A nanobody against a DUF1870 family protein from Mobiluncus mulieris

The starting design is a 125-residue nanobody that meets a DUF1870 family protein from Mobiluncus mulieris mainly through its CDR3 loop, with some help from CDR1. All structures and binding effects described here are computed, and none has been tested by experiment.

Target sequence: MTPLEFQAIRQIIGYSVKELADYLGANPSSITRWSSEETPIPTRIETATNTLLQKFIAGVAVAAAGRLPVATTAIEYEPLAEKISAQLGFPVPWFTYRALIGAGMLRLVSAAPIF

Starting nanobody: QVQLVESGGGLVQAGGSLRLSCAASGRTDITYLVGWFRQAPGKEREFVAAIRLDDGSTYYADSVKGRFTISRDNAKNTVYLQMNSLKPEDTAVYYCAASLVGLSLRRRPYIYDYWGQGTQVTVSS

Co-folded model of the target and the binder:
Amino acid sequence: MTPLEFQAIRQIIGYSVKELADYLGANPSSITRWSSEETPIPTRIETATNTLLQKFIAGVAVAAAGRLPVATTAIEYEPLAEKISAQLGFPVPWFTYRALIGAGMLRLVSAAPIF
Amino acid sequence: QVQLVESGGGLVQAGGSLRLSCAASGRTDITYLVGWFRQAPGKEREFVAAIRLDDGSTYYADSVKGRFTISRDNAKNTVYLQMNSLKPEDTAVYYCAASLVGLSLRRRPYIYDYWGQGTQVTVSS
Repeated sequence: MTPLEFQAIRQIIGYSVKELADYLGANPSSITRWSSEETPIPTRIETATNTLLQKFIAGVAVAAAGRLPVATTAIEYEPLAEKISAQLGFPVPWFTYRALIGAGMLRLVSAAPIF
Repeated sequence: QVQLVESGGGLVQAGGSLRLSCAASGRTDITYLVGWFRQAPGKEREFVAAIRLDDGSTYYADSVKGRFTISRDNAKNTVYLQMNSLKPEDTAVYYCAASLVGLSLRRRPYIYDYWGQGTQVTVSS
């Protein structure tokens, strides 16, 4: 996994450096280093990051099917976060929820006939 | 890719002890966290204890602190749950689970990607 790929996965999912560090059990400085330097990414970290991306992609399908609870603000989302995270199998903070909704809309537009 | 097998369950009288084992095989090199969960009939799966495999740090539910001890044998890829001073309320199916991530989420079943089939623990009064 390249530094660009590692950073792109974090950005697509909508995790902050701190959120990804907490998820992976790593220091925030390590997240920054793996995102920008040609240092080896440990096998556990690479595998966990790829697994997280796969869970996000599955979550996009759930969003595209209209199967996520609706929230329009961060305050409305707060009580839903645990249920959605449990449903999707990974932590879904507010920005990740919005990324799922946005990517779900993109999937629907790409699959639908233009006519 | 990680297989987990629990053993050591059984029937015991209140105040007794049991030691559960969780033997891991497959991709054990990527495992970060091993947890024990339990599920009584009609109840949700409940966190019991966890061990962080890189440094050996241990974590417990309040209901079992001081009575249960989680430990590991890295040479055997095995995690143990020593259960002392058992109560009828401890009666459940005990599951071993493994995660690549999620120390702050160790109490959440959804963070664990690999699960054993469970072992029954029954504590009679």

Residues are numbered sequentially along each chain, not by an antibody scheme. The nanobody's CDR3 runs past the target's D22, Y23 and L24 at the end of a helix, lies against a second helix at R44, T47 and A48, and reaches the stretch from E82 to P91. Its R108 and D113 form salt bridges with target E82 and K55, respectively, while I30 of CDR1 rests on target T43 and R44. Each candidate is made from, and compared with, the best design up to that point, called the parent.

The first candidate combines Y32E in CDR1 with V101W in CDR3. In the parent, Y32 lies against target G25 and R44, and V101 against target Y23 and L24. The candidate is predicted to bind much more weakly, and its position on the target cannot be modeled reliably. Tryptophan may be too bulky for the valine's place, but either substitution could be responsible.

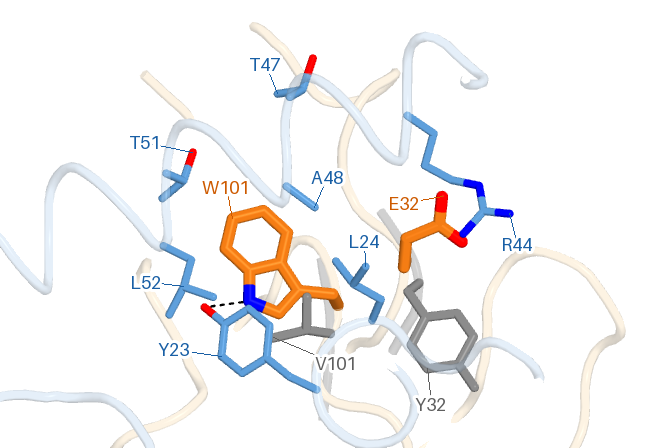
Y32E and V101W near target Y23, L24 and R44, with old side chains in gray, new ones in orange and target residues in blue. Each close-up shows one of several predicted models, with close polar atoms joined by dashes; the text counts only contacts that most of the models share.

V101P is next paired with Y110F, which alters a CDR3 tyrosine spread across target S85, A86, G89 and F90. Predicted binding is far worse, again without a dependable model of the complex. Proline restricts the backbone and phenylalanine lacks the tyrosine hydroxyl, and their effects cannot be separated.

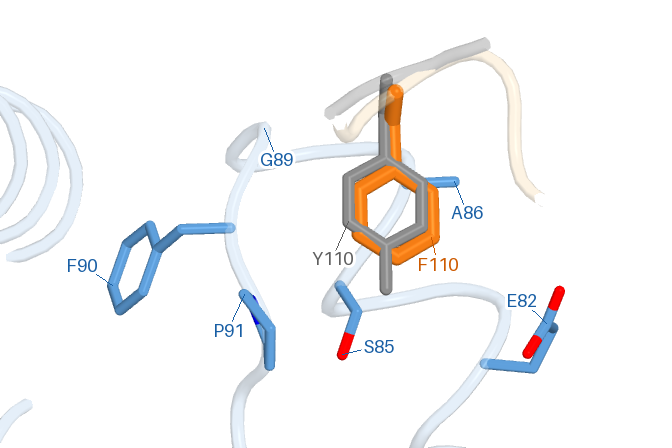
Y110F beside target S85, A86, G89, F90 and P91.

L103G removes a CDR3 side chain that has no consistent contact with the target. This candidate is predicted to bind more tightly and becomes the parent. The backbones of G103 and target D22 now share a hydrogen bond, and the nanobody's S104 adds a backbone hydrogen bond to D22. Its Y110 also reaches target P91, while its I111 leaves target Y23. Glycine probably lets the loop bend close to the end of the helix, at little cost because the leucine was contributing no steady packing.

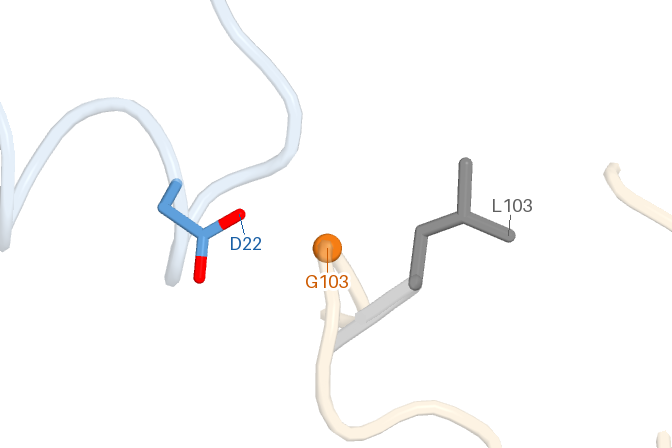
L103G beside target D22.

R108T replaces the CDR3 arginine that lies against target E82 and forms a salt bridge with it. The candidate is predicted to bind about as well as the parent, which is retained. Threonine only grazes E82, and the nanobody's Y32 gains a hydrogen bond to the backbone of target G25. The salt bridge may be worth little, as is common for charge pairs near water, or the new bond may offset its loss.

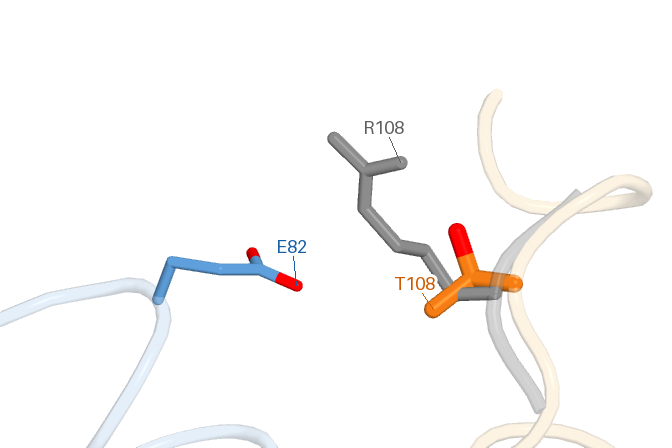
R108T beside target E82.

Y32H and L105Y come together, altering the CDR1 tyrosine against target G25 and R44 and the CDR3 leucine against target P91. The pair is predicted to bind better, and both substitutions are carried forward. H32 keeps the contact with R44 but not G25, whose backbone now accepts a hydrogen bond from R52 in the nanobody's CDR2. Y105 touches target Y23 as well as P91. Its broad ring plausibly bridges the two, and the smaller histidine may make room for R52, but neither substitution can be credited alone.

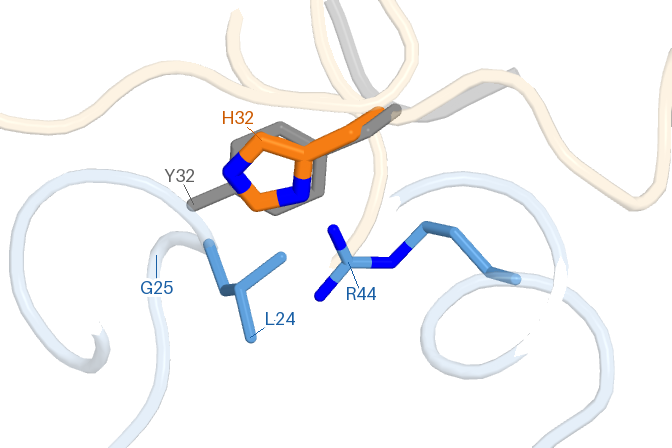
Y32H near target L24, G25 and R44.

G102D and G103R add side chains to the CDR3 glycines whose backbones hydrogen-bond to those of target Y23 and D22, respectively. The result is predicted to bind far more weakly, with no trustworthy placement on the target. Side chains here may crowd the close approach of the two backbones or disfavor the bend in the loop.

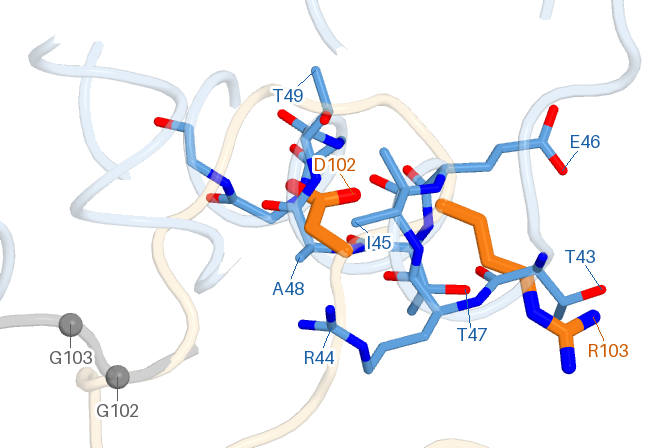
G102D and G103R, with the variant laid onto the parent's pose, shown with the target stretch from T43 to L52.

Y110A trims the tyrosine that now covers target S85, A86, G89, F90 and P91. On its own, this makes predicted binding much worse. Alanine merely brushes target K55, A86 and G89, and the nanobody's Y105 loses its contact with target Y23. A methyl group evidently cannot cover the surface that the ring did, and the ring may also help hold the rest of the loop in place.

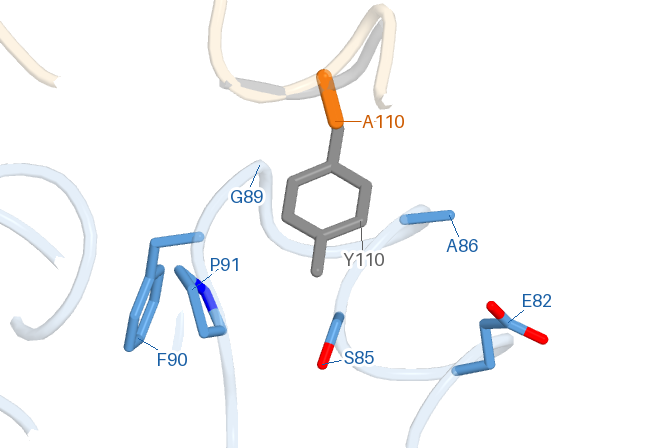
Y110A beside target S85, A86, G89, F90 and P91.

Another candidate changes the same tyrosine through Y110L and adds L100W. In the parent's CDR3, L100 rests on target T47 and A48 and makes a backbone hydrogen bond to target R44. The combination is predicted to bind far worse, and no convincing complex emerges. Both positions stay hydrophobic, so shape may be the difficulty, whether from extra bulk at 100 or the missing flat ring at 110.

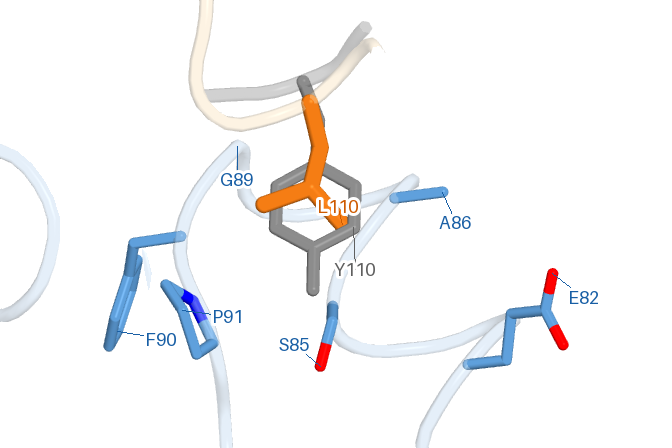
Y110L beside target S85, A86, G89, F90 and P91.

V101I and G102F enlarge the valine against target Y23 and L24 and the glycine bonded to the Y23 backbone. Much weaker binding is predicted. I101 keeps the valine's partners, but F102 lies against target G25 and bonds to that residue's backbone instead. The nanobody also loses the hydrogen bonds from G103 to target D22 and from R52 to target G25, along with the contact of I30 with target R44. The loop appears to have slipped along the target, although the loss cannot be assigned to one substitution.

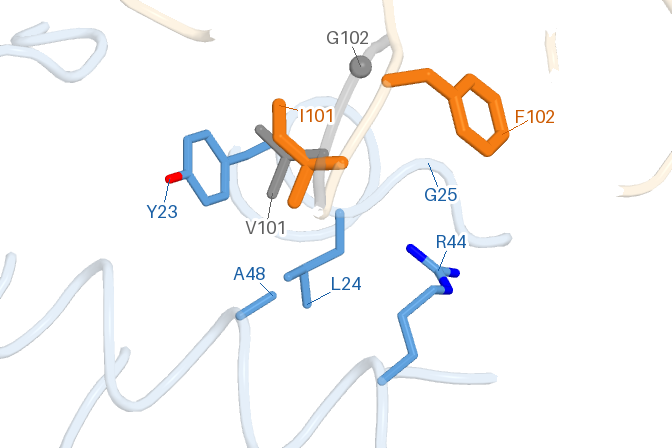
V101I and G102F near target Y23, L24 and G25.

L100D and S104D put acids in place of the leucine on target T47 and A48 and the serine that hydrogen-bonds to target D22. This candidate is predicted to bind much more weakly. D100 keeps the backbone bond to target R44 but loses the leucine's packing. D104 retains a backbone bond to D22 while bringing its own negative charge close to that acid. The nanobody's Y105 gains contact with D22, and its G103 loses the bond there. Lost hydrophobic contact and charge repulsion are both plausible costs.

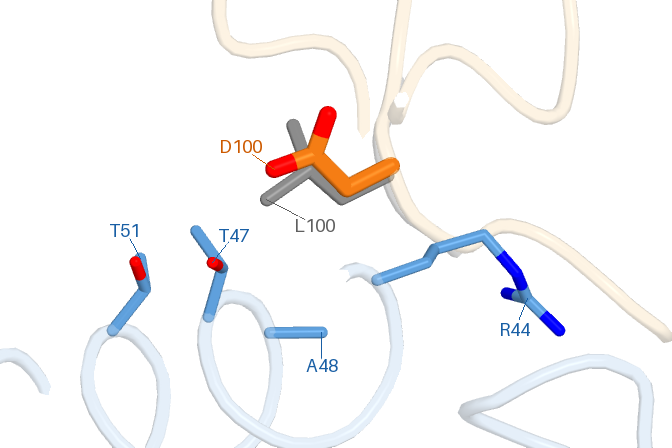
L100D beside target R44, T47, A48 and T51.

L100F and G102R alter that same leucine and the glycine bonded to target Y23. The prediction is for far worse binding, and the orientation of the nanobody remains uncertain. Both replacements are larger, so crowding at either position is a possible cause.

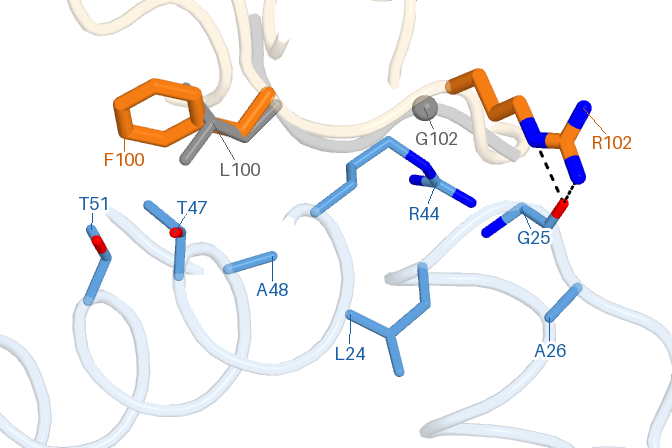
L100F and G102R near target L24, G25, R44, T47 and A48.

Y110R exchanges the ring lying across target S85, A86 and G89 to P91 for a long, positive side chain. It is predicted to bind far more weakly. R110 forms a salt bridge with target E82, hydrogen-bonds to the S85 backbone and still touches S85 and A86. However, it leaves G89, F90 and P91, and the nanobody's R108 no longer lies against E82. As with alanine, uncovering this largely nonpolar patch is the likely cost, and the new polar bonds do not appear to repay it.

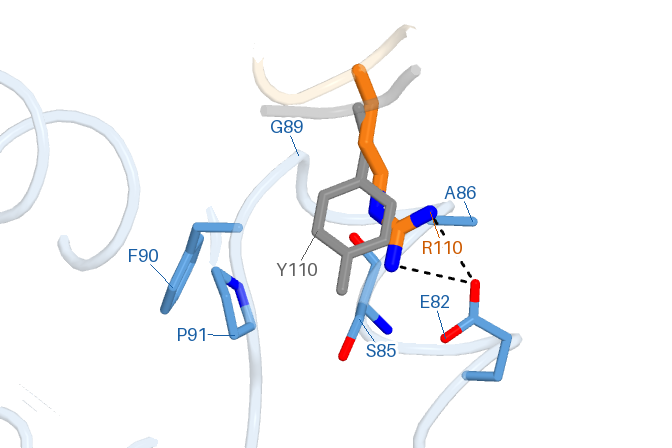
Y110R beside target E82, S85, A86, F90 and P91.

T31I changes a CDR1 threonine that only skims target R44. Predicted binding is essentially unchanged, and the parent is kept. Isoleucine makes the same marginal contact, probably because this position lies too far out for a hydrophobic group to be buried.

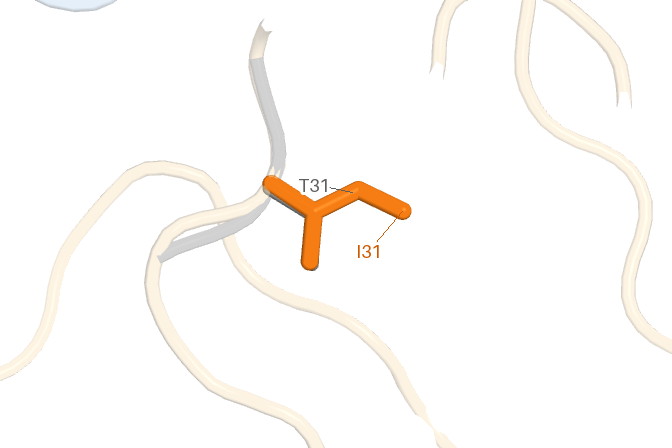
T31I, with no target residue close enough to be drawn.

V101I now appears alone, adding one carbon to the valine against target Y23 and L24. The candidate is predicted to bind much worse. Isoleucine touches the same residues, so the contacts do not explain the loss, though a very snug fit could. This substitution may therefore account for much of the earlier result with G102F.

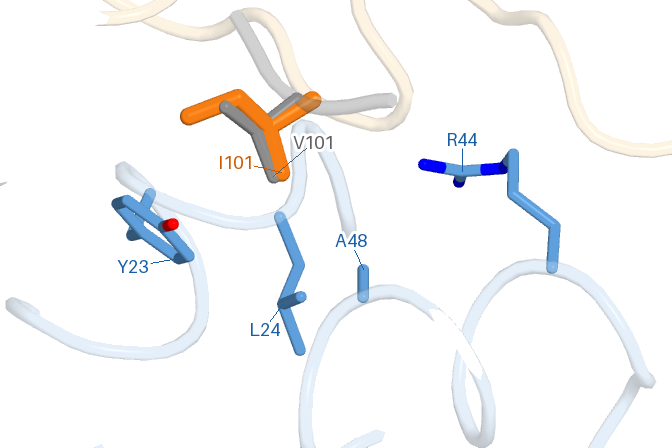
V101I near target Y23, L24, R44 and A48.

L100I is combined with Y110R, changing the leucine on target T47 and A48 and the tyrosine over target S85, A86 and G89 to P91. Binding is predicted to be far weaker, and the complex is too uncertain for contacts to be read. Because Y110R causes a large loss alone, little can be inferred about isoleucine at 100.

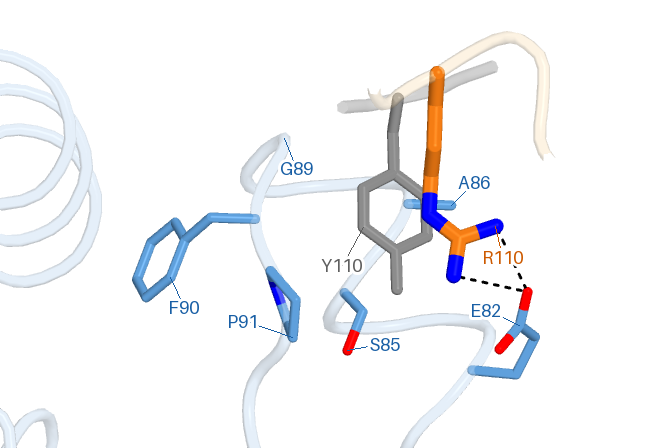
Y110R, from the candidate that also carries L100I, beside target E82, S85, A86, F90 and P91.

G103K and R108H replace the glycine bonded to the backbone of target D22 and the arginine paired with target E82. Together they are predicted to bind much more weakly. H108 still hydrogen-bonds to E82, but K103 makes only glancing contact with target D22 and G25, and the hydrogen bonds from positions 103 and 104 to D22 disappear. The nanobody's I111 settles against target Y23 and P91. Since threonine was tolerated at 108 and glycine improved on leucine at 103, the lysine is the likelier cause.

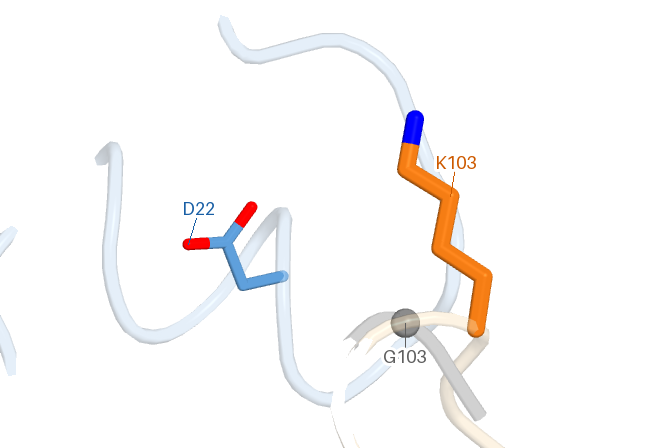
G103K beside target D22.

G102A and S104E modify the glycine bonded to target Y23 and the serine bonded to target D22. This pair is predicted to bind worse, though the drop is not a large one. A102 bonds to the backbone of target L24 instead, and E104 lies against D22 with a backbone bond to it. The nanobody's L100 gains target T51 but loses its bond to target R44, I30 also leaves R44, and G103 loses its bond to D22. Even a methyl group at 102 may shift the loop, but the glutamate could contribute as well.

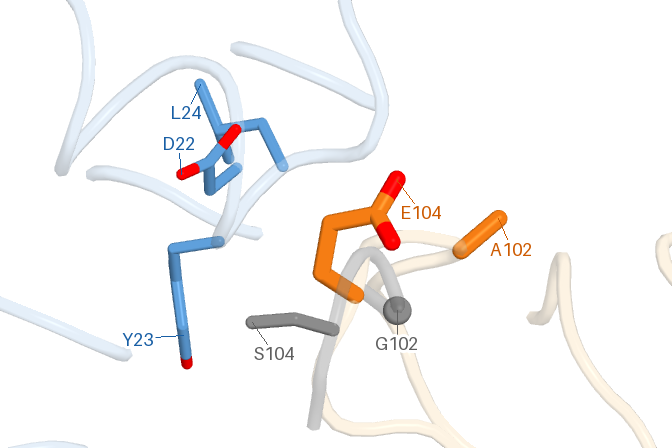
G102A and S104E near target D22, Y23 and L24.

The best design overall carries Y32H, L103G and L105Y. It is predicted to bind more tightly than the starting nanobody, and its interface is modeled with confidence.

Final nanobody: QVQLVESGGGLVQAGGSLRLSCAASGRTDITHLVGWFRQAPGKEREFVAAIRLDDGSTYYADSVKGRFTISRDNAKNTVYLQMNSLKPEDTAVYYCAASLVGGSYRRRPYIYDYWGQGTQVTVSS

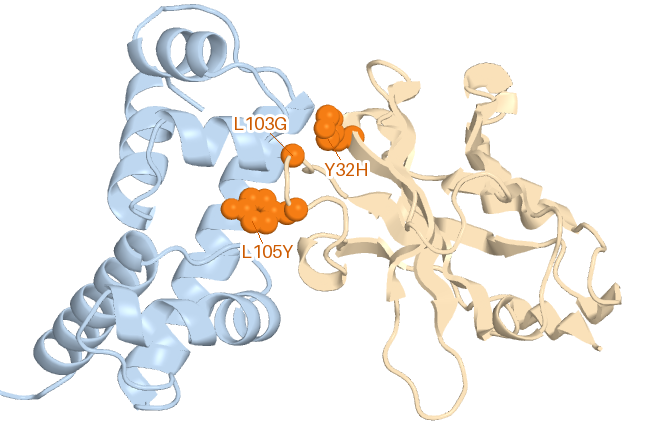
The final complex, with the target in pale blue, the nanobody in pale orange and the side chains that differ from the start as orange spheres.

For this target, the predictions favor a CDR3 whose backbone can lie close to target D22 and Y23. That means glycine at nanobody position 103, probably glycine at 102, and a small hydrogen-bonding residue such as serine at 104, with no added acid facing D22. On either side, they favor nonpolar contacts of the right shape: valine at 101 against target Y23 and L24, where even isoleucine is costly, and tyrosine at 110 across target S85, A86, G89, F90 and P91. Leucine at 100 against target T47 and A48 is the safest choice, although it was never changed alone. Tyrosine at 105, spanning target Y23 and P91, and histidine at 32, beside target R44, are favored as a pair.

Nanobody positions 31 and 108 appear more forgiving, while the contacts made by its I30, R52 and D113 were not probed by substitution. The predictions argue against adding bulk at positions 101 to 103, shrinking the tyrosine at 110 to alanine, or trading its broad packing for a salt bridge.